Mutations in a minibinder against a Thorarchaeota DUF302 protein

Target, a DUF302 domain-containing protein from Candidatus Thorarchaeota: MSFEDTVKRVEALSEEEGFTVLLIRAMHGMFKKKLGIDDYPKRTLILACSADLAKKAMDVSADMSLLMPCSFVVSEEDGKVIVSHSSIMKMGVELGFAPEGPMKPVIEETGERVHKVWDRL

Starting minibinder: SDEALRAFLRQTASRVLSKMANPARGGIDEALYRRVLKKLSPEGRRLVRRFVDAARSGEADPATRREAFQEALDQLTPDWFEIAKDLVEERVLH

The predicted pose of the binder on its target:
Amino acid sequence: MSFEDTVKRVEALSEEEGFTVLLIRAMHGMFKKKLGIDDYPKRTLILACSADLAKKAMDVSADMSLLMPCSFVVSEEDGKVIVSHSSIMKMGVELGFAPEGPMKPVIEETGERVHKVWDRL
Amino acid sequence: SDEALRAFLRQTASRVLSKMANPARGGIDEALYRRVLKKLSPEGRRLVRRFVDAARSGEADPATRREAFQEALDQLTPDWFEIAKDLVEERVLH
Repeated sequence: MSFEDTVKRVEALSEEEGFTVLLIRAMHGMFKKKLGIDDYPKRTLILACSADLAKKAMDVSADMSLLMPCSFVVSEEDGKVIVSHSSIMKMGVELGFAPEGPMKPVIEETGERVHKVWDRL
Repeated sequence: SDEALRAFLRQTASRVLSKMANPARGGIDEALYRRVLKKLSPEGRRLVRRFVDAARSGEADPATRREAFQEALDQLTPDWFEIAKDLVEERVLH
């Protein structure tokens, strides 16, 4: 599956699982346009948000907004397409933005939705 | 991907340090400060504590406060990277 087809698939699956895709940003294109760099490897950010999960996280700790929105990253390395993801809900707890106990159900619900996207790639 | 995560963490660390010692919020965000402090390396704790103490006292000159901010930022970023790097999942597609 091509880099471009992978970006489209991540977008479609995210929307199917109830995320709103806020921005798709080809960083290699921005670096070419803004900095004149022609050979940066393909890397696209897909910024996605679920309003209900974001609100639940911010109700636990408003500081969770400093990590939002979550993203998938699609990159091309050595002829291979790689999809990367990190849980901002887990990160918030592990970096000290929010208390673990109250965040646990938010982490679990977010993880379930992301896993449905992740497993269908 | 390590490079992107480090850049994200540095930007976030800058915003967090500014929030910890924000005059518009009446000084120090004690809950954020304490939670973040507990996650850091010994050196990270020392430098962030020094930065917050300088902000609390109000006696440090602006250059001293800027230096303390920069030193804290430079250590907070790698401390956070060591924690966060294990939270990144990758999948190679065919």

All structures and binding outcomes described here were predicted by computation, and none was measured.

Variant 1. V88->F was predicted to weaken binding greatly relative to the starting design. The binder's V88, in the loop before its C-terminal strand, had only grazed target H85 and S86, yet with phenylalanine there the complex could not be modelled reliably. The ring may be too bulky for this junction.

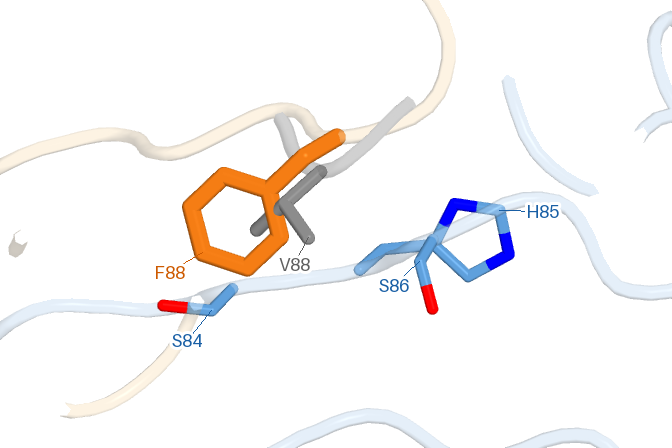
V88->F near target S84, H85 and S86, with the old side chain gray, the new one orange and target residues blue. Only one of the repeated predictions is pictured each time, with dashes for its possible hydrogen bonds; the description keeps to bonds found in a majority of the models.

Variant 2. E90->M was predicted to be harmless but brought no gain, and the starting design remained the running best. On the binder's strand, glutamate had rested against target I82 and S84, whereas methionine reached only I82. The negative charge therefore seemed dispensable.

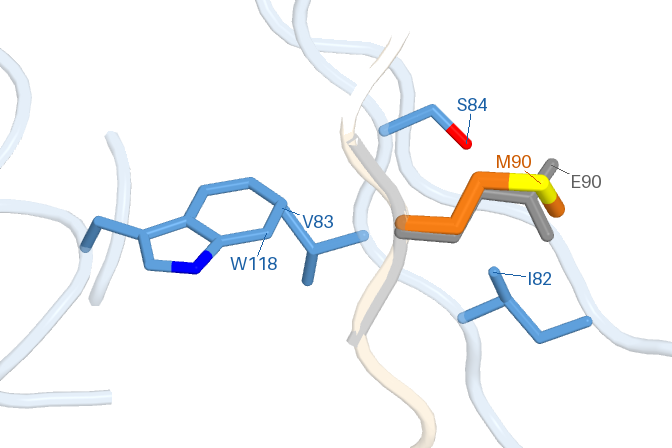
E90->M beside target I82, V83, S84 and W118.

Variant 3. L32->G with R35->E underperformed in silico. In binder helix 2, L32 had leaned on target D63, while R35 formed a salt bridge with D63 and hydrogen bonds to the backbone of target G96 and F97. Both replacements made only faint contact. Glutamate cannot donate those bonds and glycine has no side chain to bury, so either could have contributed.

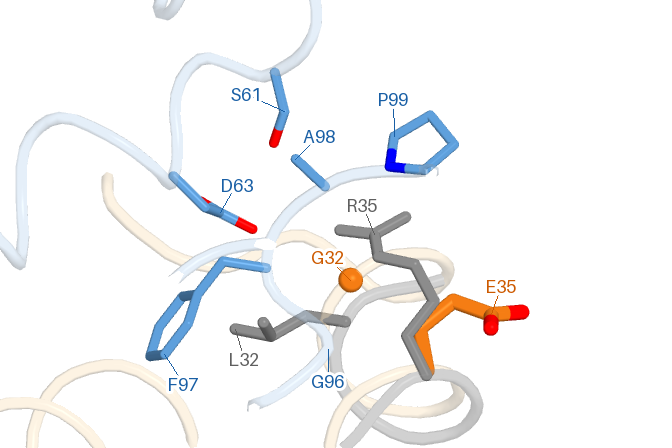
L32->G and R35->E near target D63, G96, F97 and A98.

Variant 4. V36->E with V88->A was predicted to be very harmful. No dependable binding arrangement emerged. In helix 2, the binder's V36 had lain against target G96, where a carboxylate might be poorly accommodated, but trimming the loop valine at 88 could also have mattered.

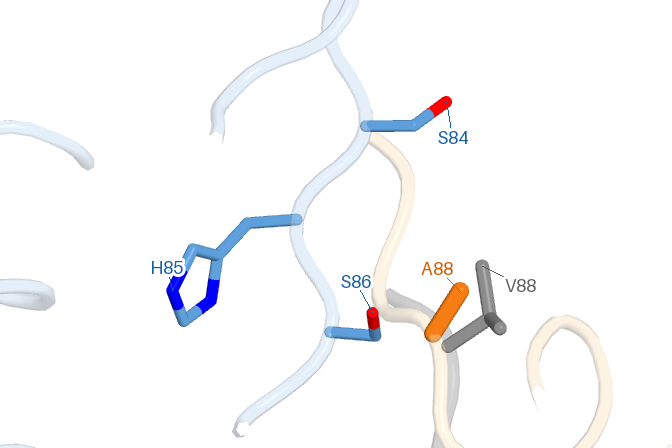
V88->A near target S84, H85 and S86.

Variant 5. Combining L9->E and K39->G sharply weakened predicted binding and left the binder's placement uncertain. L9, in binder helix 1, had brushed target M91 and L95, and K39, in helix 2, had lain along target E94 and L95. A charge near nonpolar residues and the loss of the long lysine side chain were both plausible causes.

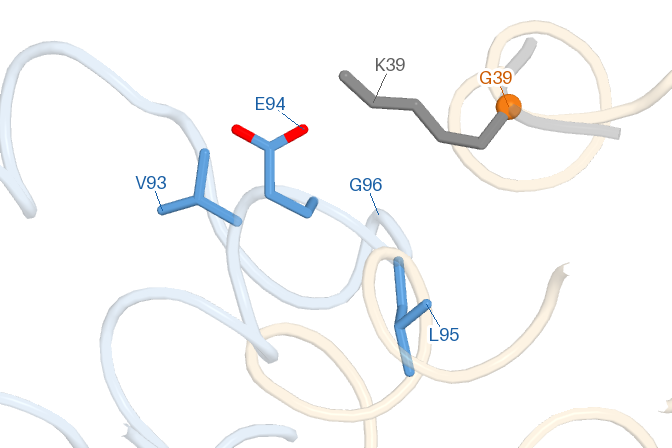
K39->G, overlaid on the earlier design's pose, with target V93, E94, L95 and G96.

Variant 6. L87->F left predicted binding essentially unchanged and was not retained. Like leucine, phenylalanine at this position in binder helix 4 sat against target K90, M91 and E94, and a backbone hydrogen bond to target S87 appeared. The site evidently had room for a ring without rewarding it.

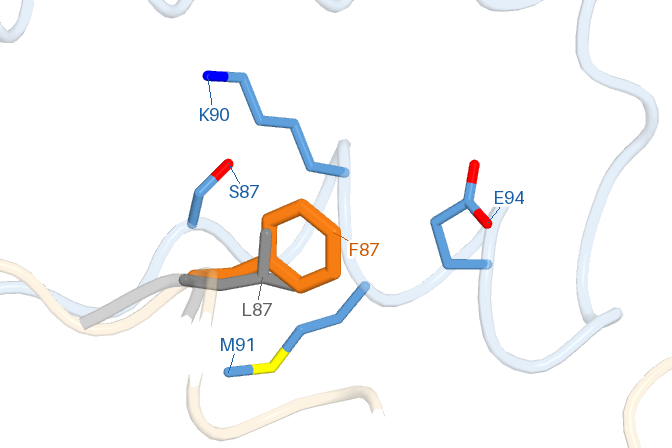
L87->F beside target S87, K90, M91 and E94.

Variant 7. K39->L with E90->W fell far short of the running best in silico. No trustworthy complex was obtained. Leucine may have lacked the reach or charge of the binder's lysine beside target E94, or tryptophan may have been too large beside target I82 and S84, where methionine had been tolerated.

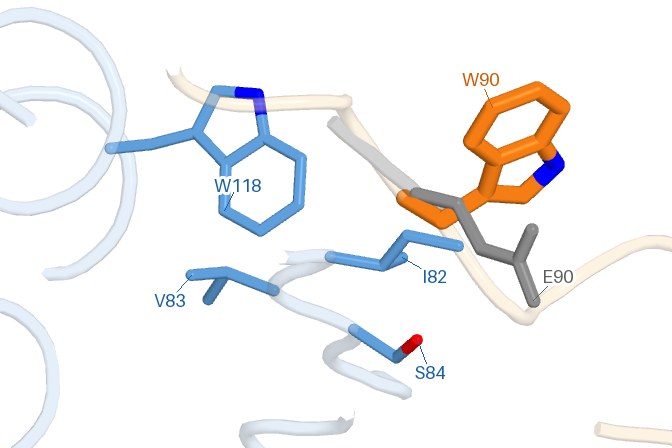
E90->W beside target I82, V83, S84 and W118.

Variant 8. K39->Y with A84->L was predicted to weaken binding substantially. Tyrosine touched target L95 and G96 but not E94. In binder helix 4, leucine reached target M91, E94 and L95, where alanine had just skimmed M91. The binder's N-terminus gained polar contacts with target R43, but its T12 and R35 lost interactions with target F97. The larger side chains may have shifted the binder away from that residue.

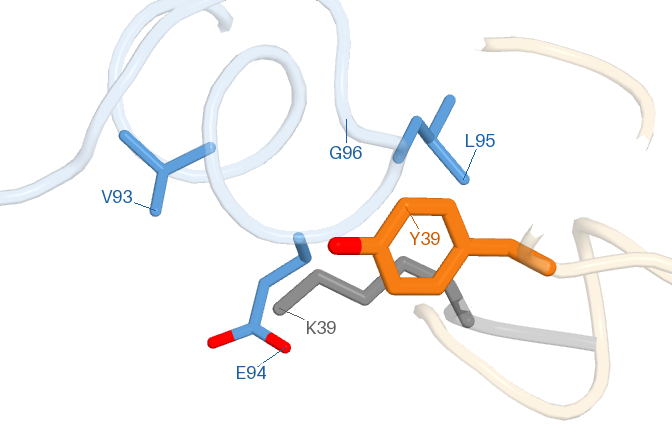
K39->Y with target V93, E94, L95 and G96.

Variant 9. K39->M was predicted to be harmful. Methionine kept the contact with target L95 but not with E94, and the binder's H94 lost its backbone hydrogen bond to target M1. Because methionine is similar in length to lysine but neutral, a positive charge near target E94 probably helped, consistent with the poor showing of the other variants lacking K39.

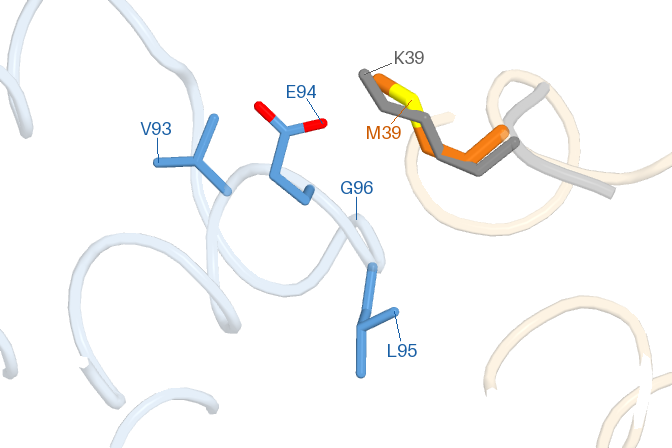
K39->M with target V93, E94, L95 and G96.

Variant 10. A4->L was predicted to strengthen binding, and this design became the running best. Near the start of binder helix 1, alanine had made no persistent contact, whereas leucine reached target R43. Arginine's aliphatic stem can support a hydrophobic neighbour, and this added surface apparently outweighed a loosened contact between binder V36 and target G96.

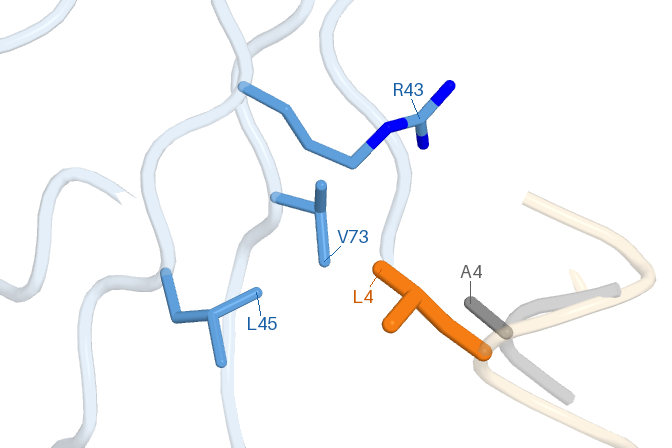
A4->L near target R43, L45 and V73.

Variant 11. A84->V with L93->I outperformed the running best in silico, and both mutations were carried forward alongside A4->L. Valine settled against target M91 and L95, improving on alanine's marginal contact. In the binder's tail, isoleucine preserved the backbone hydrogen bond to target V81 and the contacts with target V83 and L121, while exchanging T6 for M1 and V81. Binder L32 also reached target F97, although R35 lost its salt bridge to target D63. Closer nonpolar fit was a likely explanation, but neither mutation was tested alone.

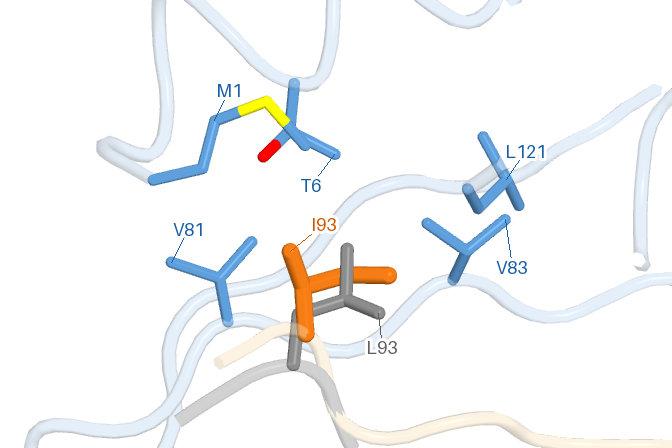
L93->I among target M1, T6, V81, V83 and L121.

Variant 12. V16->I made no appreciable difference in silico and was not kept. Either residue in binder helix 1 contacted target F97, so the extra methylene seemed to fit while adding little.

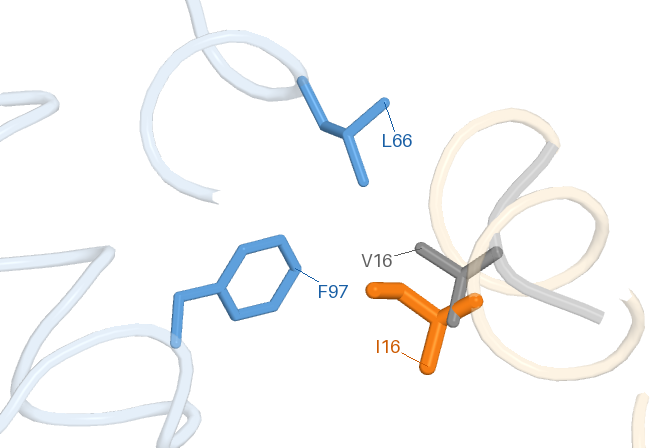
V16->I near target L66 and F97.

Variant 13. T12->V with S14->A, both in binder helix 1, was predicted to be neutral, leaving the running best in place. Valine retained threonine's contact with target F97 and added target L67, while position 14 stayed clear of the target. Binder R35 regained its salt bridge to target D63, but L32 lost target F97. The threonine hydroxyl appeared unnecessary.

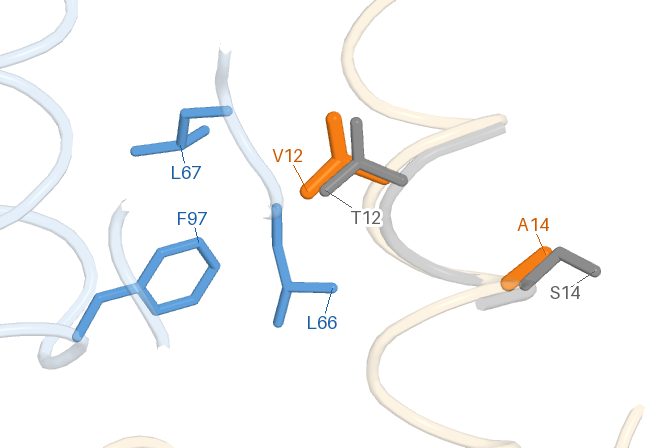
T12->V and S14->A, with target L66, L67 and F97.

Variant 14. W80->I was predicted to weaken binding severely. From binder helix 4, tryptophan had spanned target L95 and F97, whereas isoleucine reached only L95. Binder F8 also lost target L67, and the return of the salt bridge from R35 to target D63 did not compensate. A smaller, branched side chain probably left this hydrophobic patch underfilled.

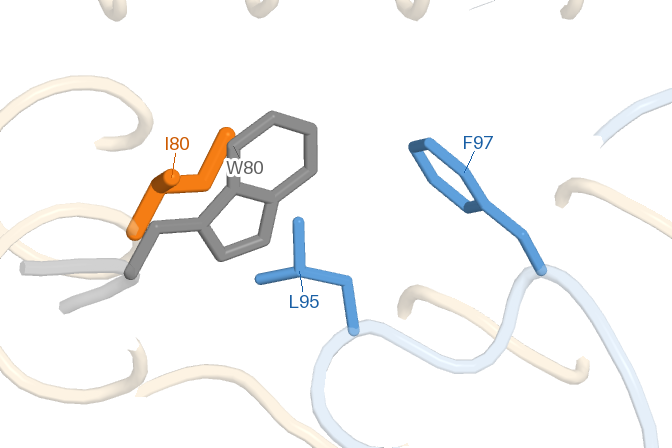
W80->I beside target L95 and F97.

Variant 15. W80->Y was predicted to be harmless, although it did not displace the running best. Tyrosine touched both target L95 and F97, and the salt bridge between binder R35 and target D63 again returned. The contrast with isoleucine suggested that this position needed an aromatic ring long enough to span both residues.

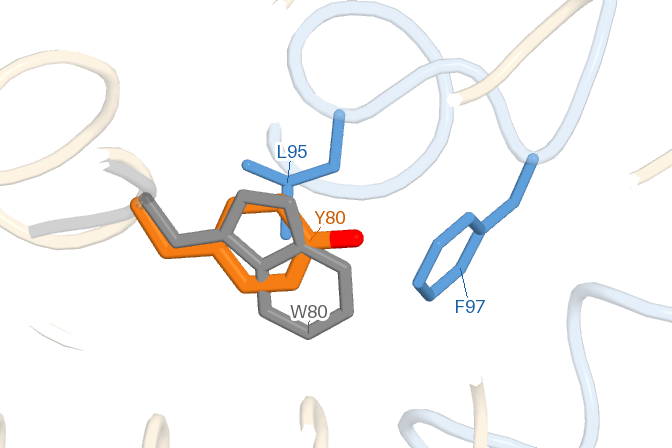
W80->Y beside target L95 and F97.

Variant 16. V16->I with R35->Y underperformed by a wide margin in silico. Isoleucine contacted target L66 as well as F97, but tyrosine scarcely reached target G96 and lost arginine's hydrogen bonds to the G96 and F97 backbone. Since V16->I alone had been neutral, R35->Y was the probable cause. Arginine's role seemed to rest on those bonds, as the running best already lacked the salt bridge.

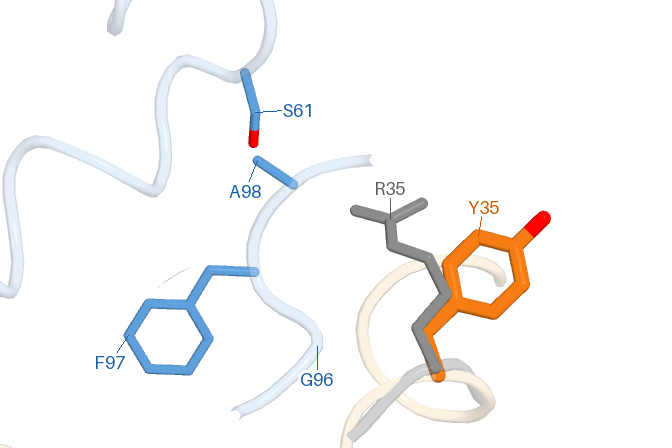
R35->Y near target S61, G96, F97 and A98.

Variant 17. L32->A with V36->E was predicted to be strongly harmful, and no convincing bound arrangement was found. The binder's L32 had contacted target D63 and F97, while V36 sat at the fringe of target L95 and G96. V36->E had also featured in variant 4, suggesting that an acid was unwelcome here, but shortening L32 could equally have contributed.

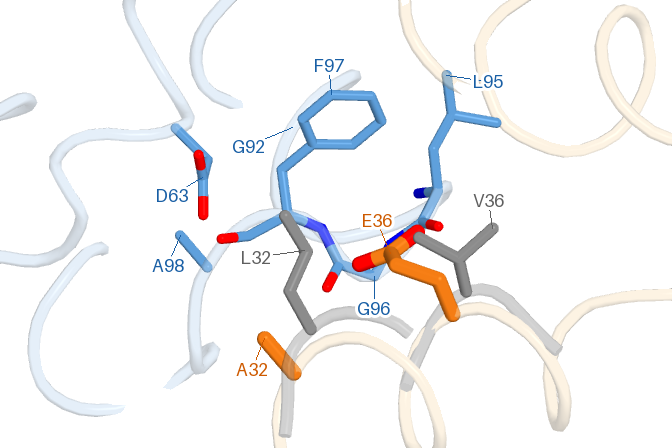
L32->A and V36->E, overlaid on the earlier design's pose, with target D63, L95, G96 and F97.

Variant 18. V36->R with L87->Y markedly weakened predicted binding. Arginine reached target F97, and tyrosine kept leucine's contacts with target K90 and M91 while hydrogen bonding to target E94 and the S87 backbone. Binder K39 formed a salt bridge with target E94 but left L95 and G96. The added contacts did not explain the decline. Phenylalanine had been tolerated at 87, which cast some suspicion on V36->R without clearing the tyrosine hydroxyl.

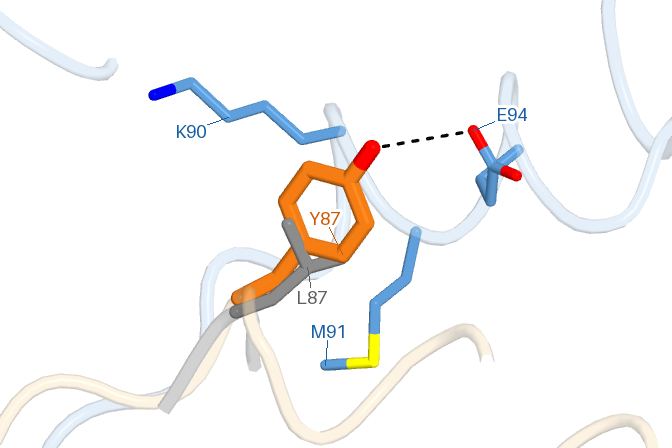
L87->Y beside target K90, M91 and E94.

The best design overall was variant 11, carrying A4->L, A84->V and L93->I. It far outperformed the starting design in silico, and its interface was modelled with confidence.

Final sequence: SDELLRAFLRQTASRVLSKMANPARGGIDEALYRRVLKKLSPEGRRLVRRFVDAARSGEADPATRREAFQEALDQLTPDWFEIVKDLVEERVIH

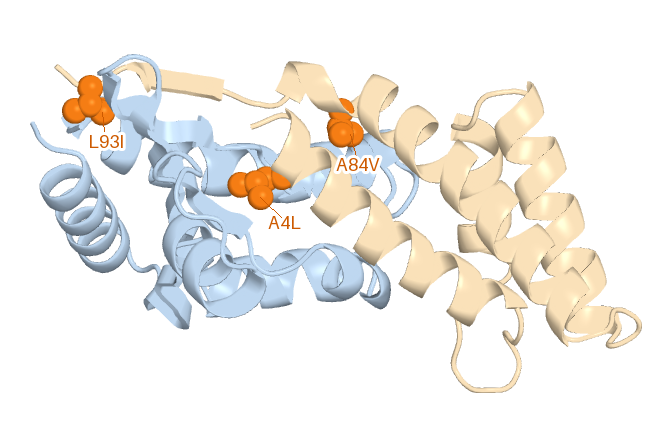
The final complex, with the target pale blue, the binder pale orange and side chains that differ from the start as orange spheres.

The predictions favored a binder that covered the target's hydrophobic L67, M91, L95 and F97 and paired its own residues 89 to 93 with the target strand from V81 to H85. The preferred binder side chains were tryptophan or tyrosine at 80, arginine at 35 to bond with the target's G96 and F97 backbone, and lysine at 39 beside target E94. Leucine at 4, against target R43, was predicted to help, as was the pairing of valine at 84 with isoleucine at 93. Binder positions 12, 16, 87 and 90 tolerated the moderate nonpolar substitutions tried, without gain. The predictions argued against isoleucine at 80, phenylalanine at 88 and replacing R35 or K39. Charges at 9 or 36 and shorter residues at 32 also looked unfavorable, although these were seen only alongside other mutations.